# Design review: a nanobody against a Helcococcus kunzii DUF4352 protein

Target sequence: MSGEYLGNRIDFNLKLKNLTRGEKGKKKTLESNQFNEFDKNEEALIFDVDYKLVKYEPEDDRPYLVSDSDFKYFKSDFSEYRSNNYLSIDNNLHAKVYEGGETTGKVGLVIPKDDNGYLVYKDSLWFKIK

Starting nanobody (VHH): QVQLVESGGGLVQAGGSLRLSCAASGATISDLDMTWFRQAPGKEREFVAAVKSSNGSTTYLPSVKGRFTISRDNAKNTVYLQMSSLKPEDTAVYYCGGLRAVDSDSDDFESYWGQGTQVTVSS

Predicted starting complex, target first:
């Protein structure tokens, strides 16, 4: 996969695995942290990420931050869903990597029930969730 | 390999019209949610229009609703954005996107994006 971030070319491999939603997903997040909360109309979307930074040439040679905070959920009407509830999960995706580096981690999002929307990475890569 | 290629951009006077095209190869557009996004200099990419694979329903950015129409021609494997009553604030690079559904058991998910086509609306 290729993208652009703040005018810099970035090439990366992003693989989502074990994508789980609904009550099963909610159960996984509560096993990580019992204080995770959901409104009546909410469920969880949880998945594993494999990330490889293929090409990244920043001006100052800094590492690239790969983070679960780079993922958002957009509803089927293409509007962003923002829950009042914030998830905390074990082994969340959060790592600095240099070019050629790899990392893995979990991402968990609070999402609305009964909506087949989109997962969005870095405000630019859109993936339909079903 | 999936490719999306936009065309039809250019310079147009305010109040004018343009038709953007997005030709797809390597995938069948009727299997995808087809989208148009745009990005003006110094701004974030924003959603413009979409047509759903499941039922053909369309969604539009409120500021373009009634002026822009998304459509698809499955025989030509091509998606269009008909733009009319163009305004200077419509000036942007327009990107075509194709979104394939992933399920809960998928090890991968896929989305496809074109290179963009410039639209410039002069006053």
């Amino acid at each position: 996969m290729s993208g652009e971030y703040l005018g810099n070319r970035i090439d990366f491999n992003l693989k989502l695995k074990n994508l789980t939603r609904g009550e099963k997903g909610k159960k996984k997040t509560l096993e990580s942290n019992q204080f995770n909360e959901f409104d009546k109309n909410e469920e969880a979307l949880i998945f594993d990420v494999d990330y490889k930074l293929v090409k990244y040439e920043p001006e100052d040679d800094r590492p690239y931050l790969v983070s679960d905070s780079d993922f958002k959920y957009f509803k089927s009407d293409f509007s962003e869903y923002r829950s009042n509830n914030y998830l905390s999960i074990d082994n969340n995706l959060h790592a600095k990597v240099y070019e050629g580096g790899e990392t893995t981690g979990k991402v968990g999002l609070v999402i609305p029930k009964d909506d087949n929307g989109y997962l969005v990475y870095k405000d630019s890569l859109w993936f339909k969730i079903k | 390999q999936v490719q999306l290629v936009e065309s039809g951009g250019g310079l147009v006077q305010a109040g004018g019209s343009l038709r953007l095209s997005c030709a797809a190869s390597g995938a069948t557009i009727s299997d995808l949610d087809m989208t148009w996004f745009r990005q003006a200099p110094g701004k974030e990419r924003e959603f413009v229009a979409a047509v759903k694979s499941s039922n053909g329903s369309t969604t539009y950015l409120p500021s373009v609703k009634g002026r822009f129409t998304i459509s698809r021609d499955n025989a030509k494997n091509t998606v269009y954005l008909q733009m009319s009553s163009l305004k200077p604030e419509d000036t942007a690079v327009y990107y075509c996107g194709g979104l394939r559904a992933v399920d809960s058991d998928s090890d991968d998910f896929e989305s496809y994006w074109g290179q963009g086509t410039q639209v410039t609306v002069s006053s």

The target is a DUF4352 domain-containing protein from Helcococcus kunzii, possibly just one domain of it. All structures and effects on binding here are computational predictions, not measurements. Residues are numbered sequentially along each chain, not by an antibody scheme.

The site centers on the target's strand residues Tyr118, Trp126, Phe127 and Lys128, with Lys15 and Leu16 in another strand and Phe78 in a loop. The binder's Thr35, Phe47, Ala50 and Thr59 gather around target Phe78, its CDR1 Asp33 meets target Tyr118 and Lys128, and CDR3 runs along the strand carrying target Trp126. Each variant is built on, and compared with, the best design so far, called the baseline.

## 1. F109D and S111E

One would expect this variant to bind about as tightly as the baseline, which stays in place. In CDR3, Phe109 rests against target Leu16 and Phe127, whereas Asp109 only grazes target Met1 and Ser2. Glu111 keeps the serine's hydrogen bond to the target Trp126 backbone and adds packing against target Leu125 and Trp126. Binder Val102 loses touch with target Ile129. Either these losses matter little or the new packing offsets them.

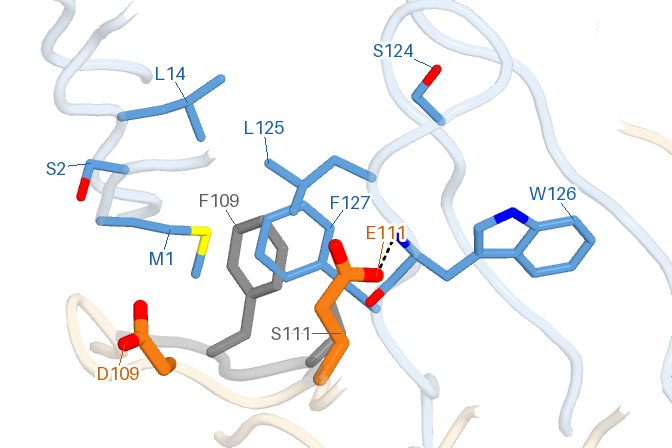
S111E and F109D near target Met1, Leu125, Trp126 and Phe127, with old side chains in gray, new ones in orange and target residues in blue. In every panel, a dashed line is a polar contact in that particular model; the description keeps to bonds found in a majority of the models.

## 2. L99F, S104K and S111A

These CDR3 substitutions give a large predicted loss of affinity and are dropped. The variant cannot be placed on the target with confidence, so only the old contacts offer clues. Binder Leu99 lies against target Tyr118 and Trp126, where a rigid ring may not fit. Alanine lacks the hydroxyl with which binder Ser111 bonds to the target backbone, while Ser104 hardly reaches the target. No single cause can be assigned.

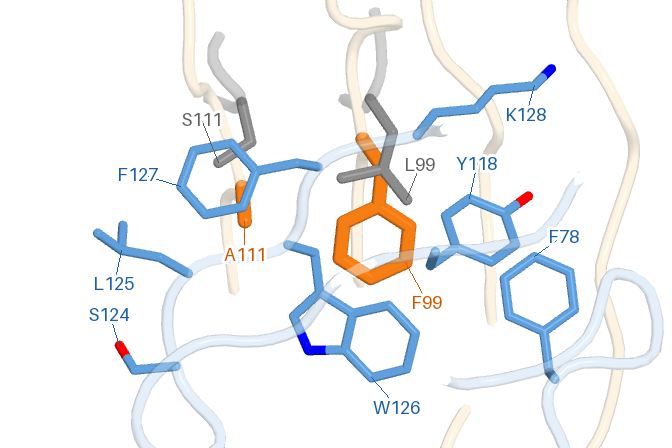
L99F and S111A beside target Tyr118, Trp126 and Phe127.

## 3. A101P, S104F and D108N

The variant's modelled binding falls short of the baseline, and it is set aside. In CDR3, Phe104 finds hydrophobic partners in target Leu16, Leu19, Leu119 and Ile129. Pro101 keeps the alanine's contact with target Lys128 but not Lys130, and position 108 has no stable contact either way. In CDR2, Lys52 and Ser53 lose their hydrogen bonds to target Tyr118 and Lys128, respectively. The added packing may come at the expense of fit elsewhere.

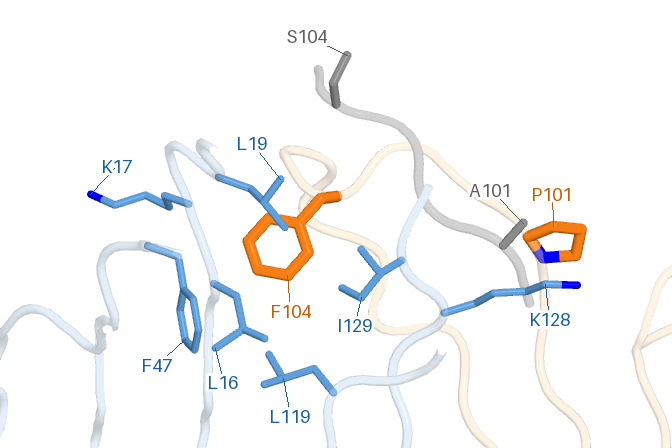
S104F and A101P near target Leu16, Leu19, Lys128 and Ile129, with the old binder laid onto the new pose.

## 4. S54D and R100G

This pair is predicted to tighten the binder's hold and becomes the baseline. CDR3 Arg100 only brushes target Lys128, whereas Gly100 forms a backbone-to-backbone hydrogen bond with it. Glycine's flexibility may let the chains pair more closely, and removing a positive charge beside a lysine could also help. CDR2 position 54 makes no lasting contact as serine or aspartate, and Thr59 slips off target Phe78. The contacts point to position 100, but neither substitution is tried alone.

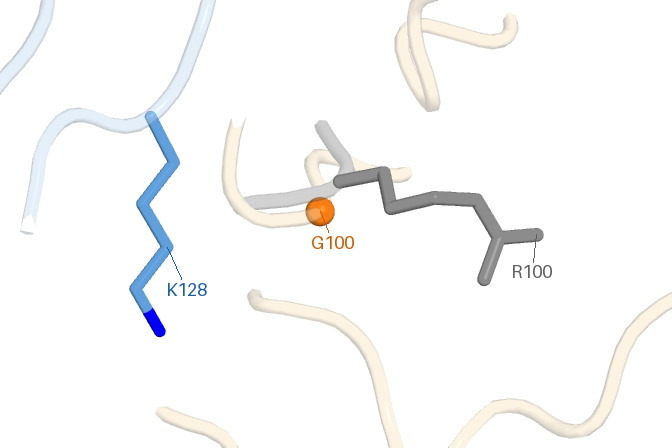
R100G beside target Lys128.

## 5. D33N and D105L

Following these substitutions, predicted binding is severely impaired, no reliable pose emerges, and neither is kept. Binder Asp33 hydrogen-bonds to target Tyr118 and forms a salt bridge with target Lys128, which neutral asparagine cannot do. In CDR3, Asp105 hydrogen-bonds to the target Asn18 backbone, a role unavailable to a leucine side chain. Either loss could be responsible.

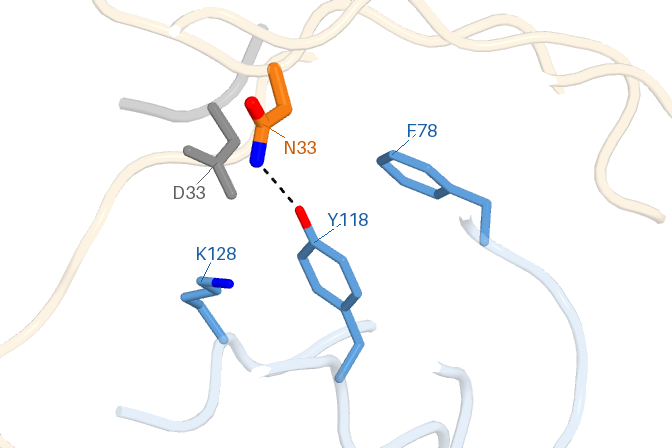
D33N among target Phe78, Tyr118 and Lys128.

## 6. S53A and S104T

This variant is expected to bind about as well as the baseline and is not adopted. Ala53 gives up the CDR2 serine's hydrogen bond to target Lys128. Binder Ser104 pairs its backbone with target Asn18 and Leu19; threonine retains the Leu19 bond and leans against target Leu19 and Arg21. The bond from position 53 looks dispensable, unless that packing compensates.

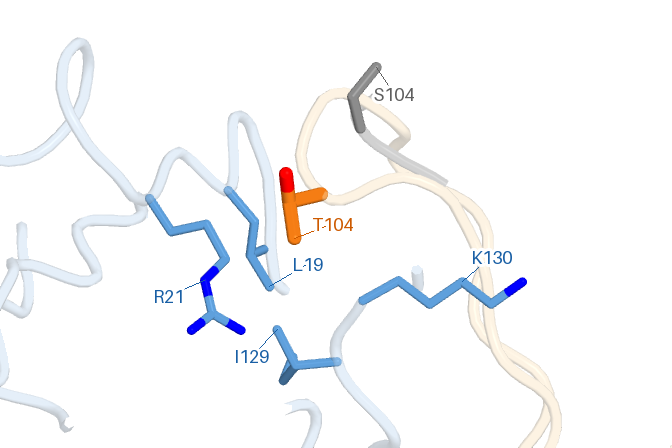
S104T near target Leu19 and Arg21, with the old binder laid onto the new pose.

## 7. D107S

D107S gives predicted parity in affinity, so the baseline stands. CDR3 Asp107 lies against target Lys15, while the smaller serine only skims target Lys15 and Leu16. Binder Ser104 also loses its backbone bond to target Leu19. Despite the neighboring lysine, a negative charge at 107 appears to contribute little.

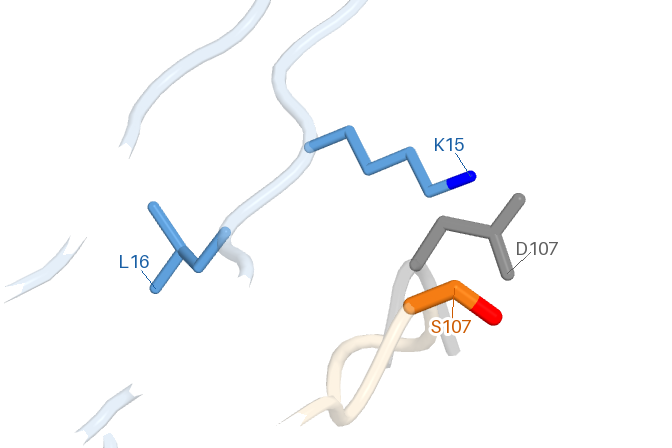
D107S beside target Lys15 and Leu16.

## 8. D33E and A50Y

Computed binding falls far below the baseline, and the pair is discarded. There is no trustworthy pose to inspect. In the baseline, CDR2 Ala50 sits against target Phe78, where a tyrosine may be too bulky. Glutamate preserves the charge at binder position 33 but extends it by a methylene, which could disturb the fit to target Tyr118 and Lys128.

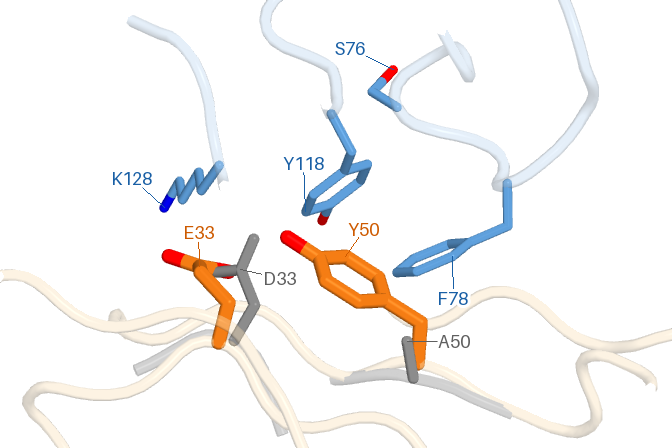
A50Y and D33E near target Phe78, Tyr118 and Lys128, with the variant laid onto the earlier design's pose.

## 9. D33E

Alone, D33E is predicted to loosen the hold, and aspartate stays. Glu33 still hydrogen-bonds to target Tyr118 and forms the salt bridge with target Lys128, but the pose shifts. Binder Thr35 leaves target Phe78, and the bonds from binder Lys52 and Ser104 to the backbones of target Ser76 and Leu19 break. Lys52 also ends up near the like charge of target Lys128.

New contacts, from binder Thr59 to target Phe78 and binder Val102 to the target Lys130 backbone, evidently do not compensate. Length therefore seems to matter at 33 even when charge is preserved. The milder loss also suggests that A50Y added harm in variant 8.

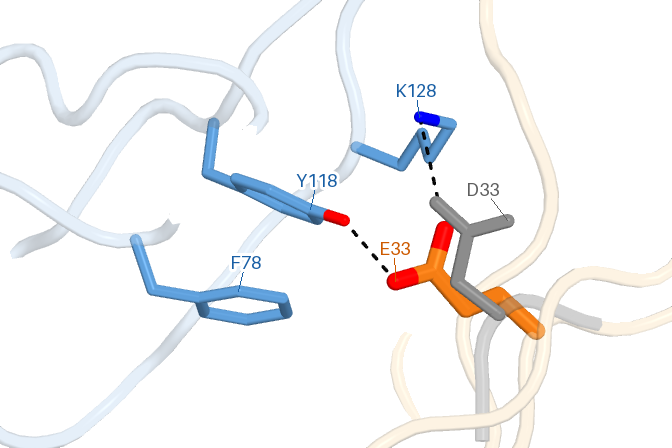
D33E among target Phe78, Tyr118 and Lys128.

## 10. D33Q, L99I and G100F

With these substitutions, modelled binding is greatly impaired, no dependable pose is found, and the set is dropped. Gln33 is both longer than aspartate and unable to form the salt bridge with target Lys128. Phe100 adds bulk where the binder's backbone pairs with that same lysine. Ile99 reshapes the side chain facing target Tyr118 and Trp126. Their separate effects cannot be read from this variant.

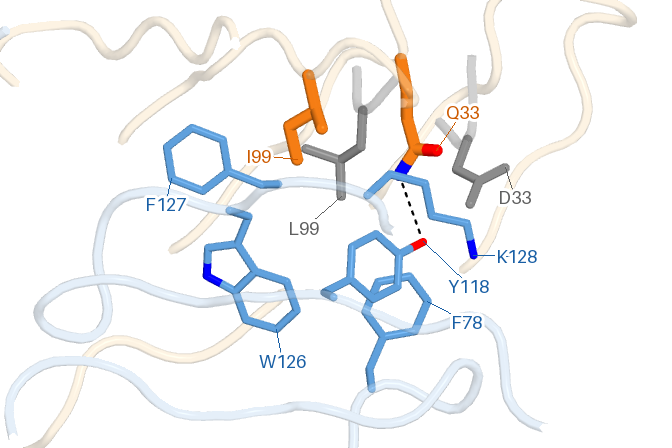
L99I and D33Q near target Phe78, Tyr118, Trp126 and Lys128.

## 11. S104N

One would expect S104N to match the baseline in binding, and serine is retained. In place of the serine's backbone pairing with target Asn18 and Leu19, asparagine hydrogen-bonds to the Leu19 backbone and rests against that residue. Together with variant 6, this suggests that binder position 104 accepts several small polar side chains.

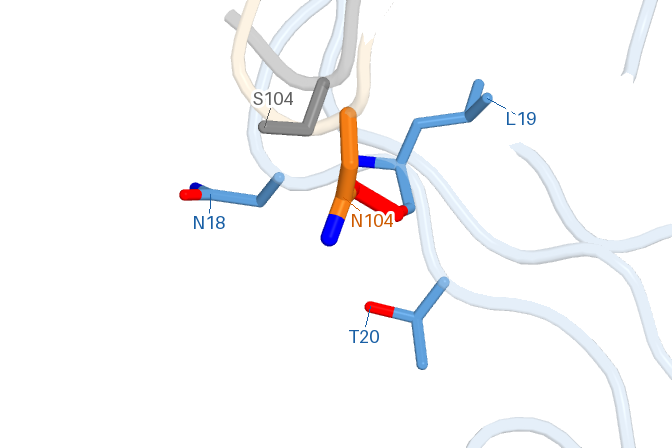
S104N beside target Asn18, Leu19 and Thr20.

## 12. L99I

L99I yields a predicted affinity gain and is carried forward. Binder Leu99 touches target Tyr118 and Trp126; isoleucine keeps these and also reaches target Phe78, Phe127 and Lys128. Framework Trp113 gains a hydrogen bond to the target Ser124 backbone. The two side chains are isomers, so shape is the likely reason: branching nearer the backbone appears to fill this aromatic-rich patch better. The loss in variant 10 thus probably came from its other substitutions.

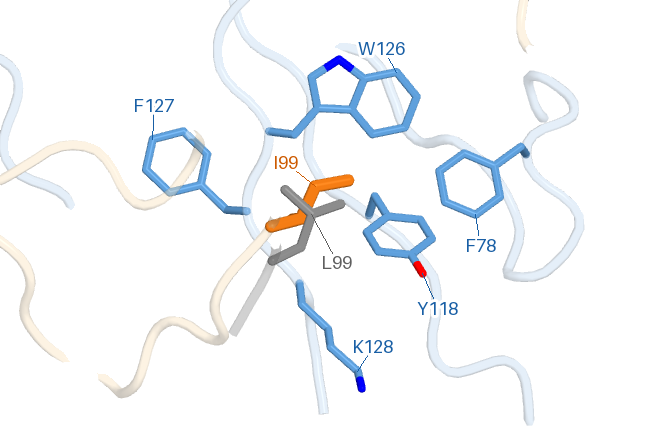
L99I among target Phe78, Tyr118, Trp126, Phe127 and Lys128.

## 13. D33E, E110G and S111L

This variant is predicted to bind far more weakly than the baseline, has no credible pose, and is discarded. D33E was already unfavorable alone. In CDR3, Gly110 removes the side chain lying against target Phe127, and Leu111 lacks a polar group to bond with the target Trp126 backbone. Either may deepen the loss.

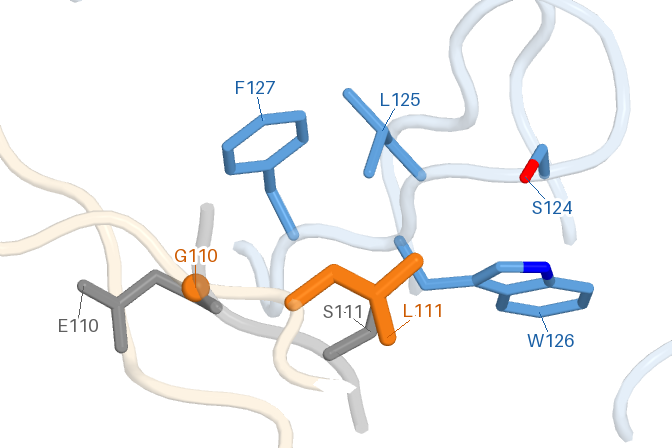
S111L and E110G along target Leu125, Trp126 and Phe127.

## 14. K52L, T59M and S106L

These substitutions leave the predicted hold looser and are not kept. In CDR2, Leu52 trades the lysine's hydrogen bond to the target Ser76 backbone for contact with target Phe78. Met59 spreads from target Asp77 onto Ser76 and Phe78. In CDR3, Leu106 loses the serine's backbone pairing with target Leu16, and Ile99 comes away from target Phe78. The extra hydrophobic contact apparently cannot replace what is lost.

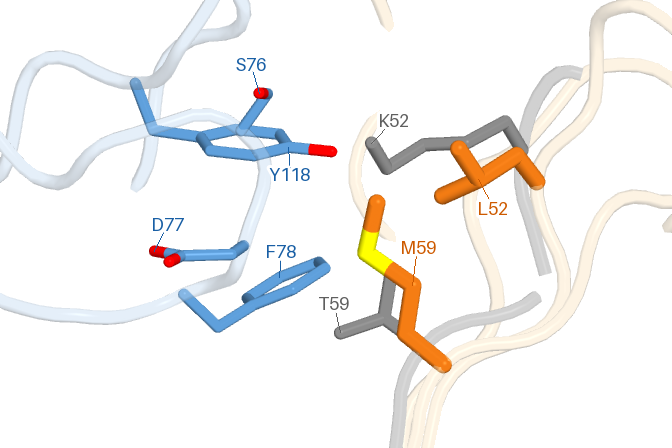
T59M and K52L near target Ser76, Asp77 and Phe78.

## 15. A101L, F109Q and E110R

Following these CDR3 substitutions, predicted binding improves, and the variant becomes the baseline. Ala101 touches target Lys130, while the longer leucine also reaches target Lys128, plausibly using the lysines' hydrocarbon stems. Gln109 gives up the phenylalanine's packing on target Met1 and Leu125, again suggesting that the ring is not needed. Arg110 lies against target Phe127, as glutamate did. Binder Phe37 and Val102 pick up target Phe78 and Leu19, respectively. The gain cannot be credited to any one substitution.

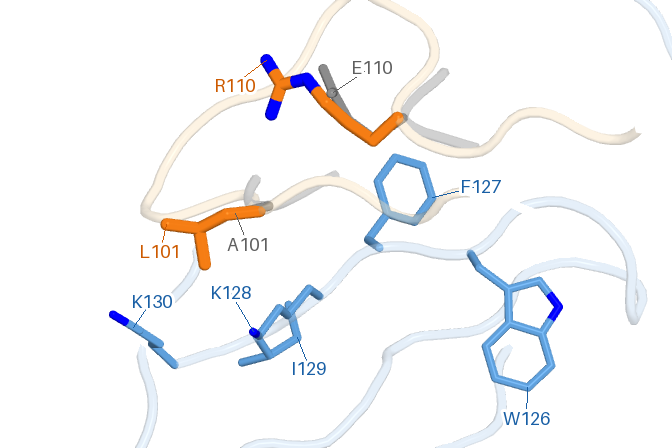
A101L and E110R near target Phe127, Lys128 and Lys130.

## 16. L101D, D105Y and S111N

One would expect this variant to bind much more weakly, and the baseline is retained. Binder Asp101 forms a salt bridge with target Lys130 but loses the leucine's contact with target Lys128. Asn111 preserves the hydrogen bond to the target Trp126 backbone. Tyr105 makes no stable contact, whereas the aspartate touches target Lys17 and bonds to the Asn18 backbone. The backbone bonds of binder Ser104 and Ser106 to target Asn18, Leu19 and Leu16 vanish too. Release of this CDR3 stretch is a likely cause, with D105Y a suspect, though not tested alone.

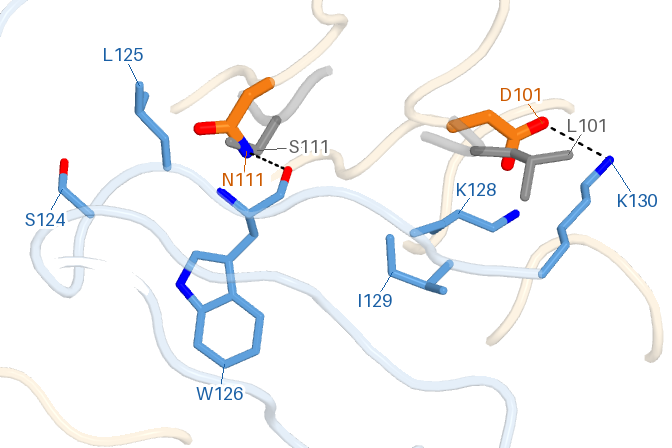
S111N and L101D near target Trp126, Lys128 and Lys130.

## What the predictions favor

The best design is variant 15, which carries S54D, L99I, R100G, A101L, F109Q and E110R. Its interface is modelled with confidence, and it is predicted to bind far better than the start.

Final sequence: QVQLVESGGGLVQAGGSLRLSCAASGATISDLDMTWFRQAPGKEREFVAAVKSDNGSTTYLPSVKGRFTISRDNAKNTVYLQMSSLKPEDTAVYYCGGIGLVDSDSDDQRSYWGQGTQVTVSS

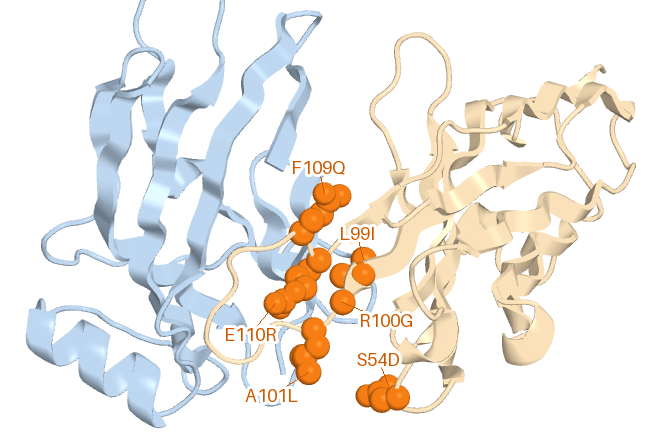
The whole final complex, with the target in pale blue, the binder in pale orange and side chains that differ from the start as orange spheres.

The predictions favor a short acidic side chain at binder position 33, meeting target Tyr118 and Lys128, and isoleucine at 99, nestled among the target's aromatic rings. These preferences rest on single substitutions.

Evidence from combined substitutions favors glycine at binder position 100 for backbone pairing with target Lys128, and leucine at 101 against target Lys128 and Lys130. It also supports keeping binder Ser104, Asp105 and Ser106 along target Leu16 to Leu19, a side chain at 110 against target Phe127, and a polar one at 111 to reach the target Trp126 backbone. Around target Phe78, the binder's Thr35, Phe37, Phe47 and small Ala50 supply the packing, while its Lys52 holds the target Ser76 backbone. Binder positions 53, 107 and 109 look more permissive.

The predictions argue against lengthening or neutralizing binder Asp33, adding bulk at 50, and trading hydrogen bonds to the target's backbone for larger hydrophobic side chains.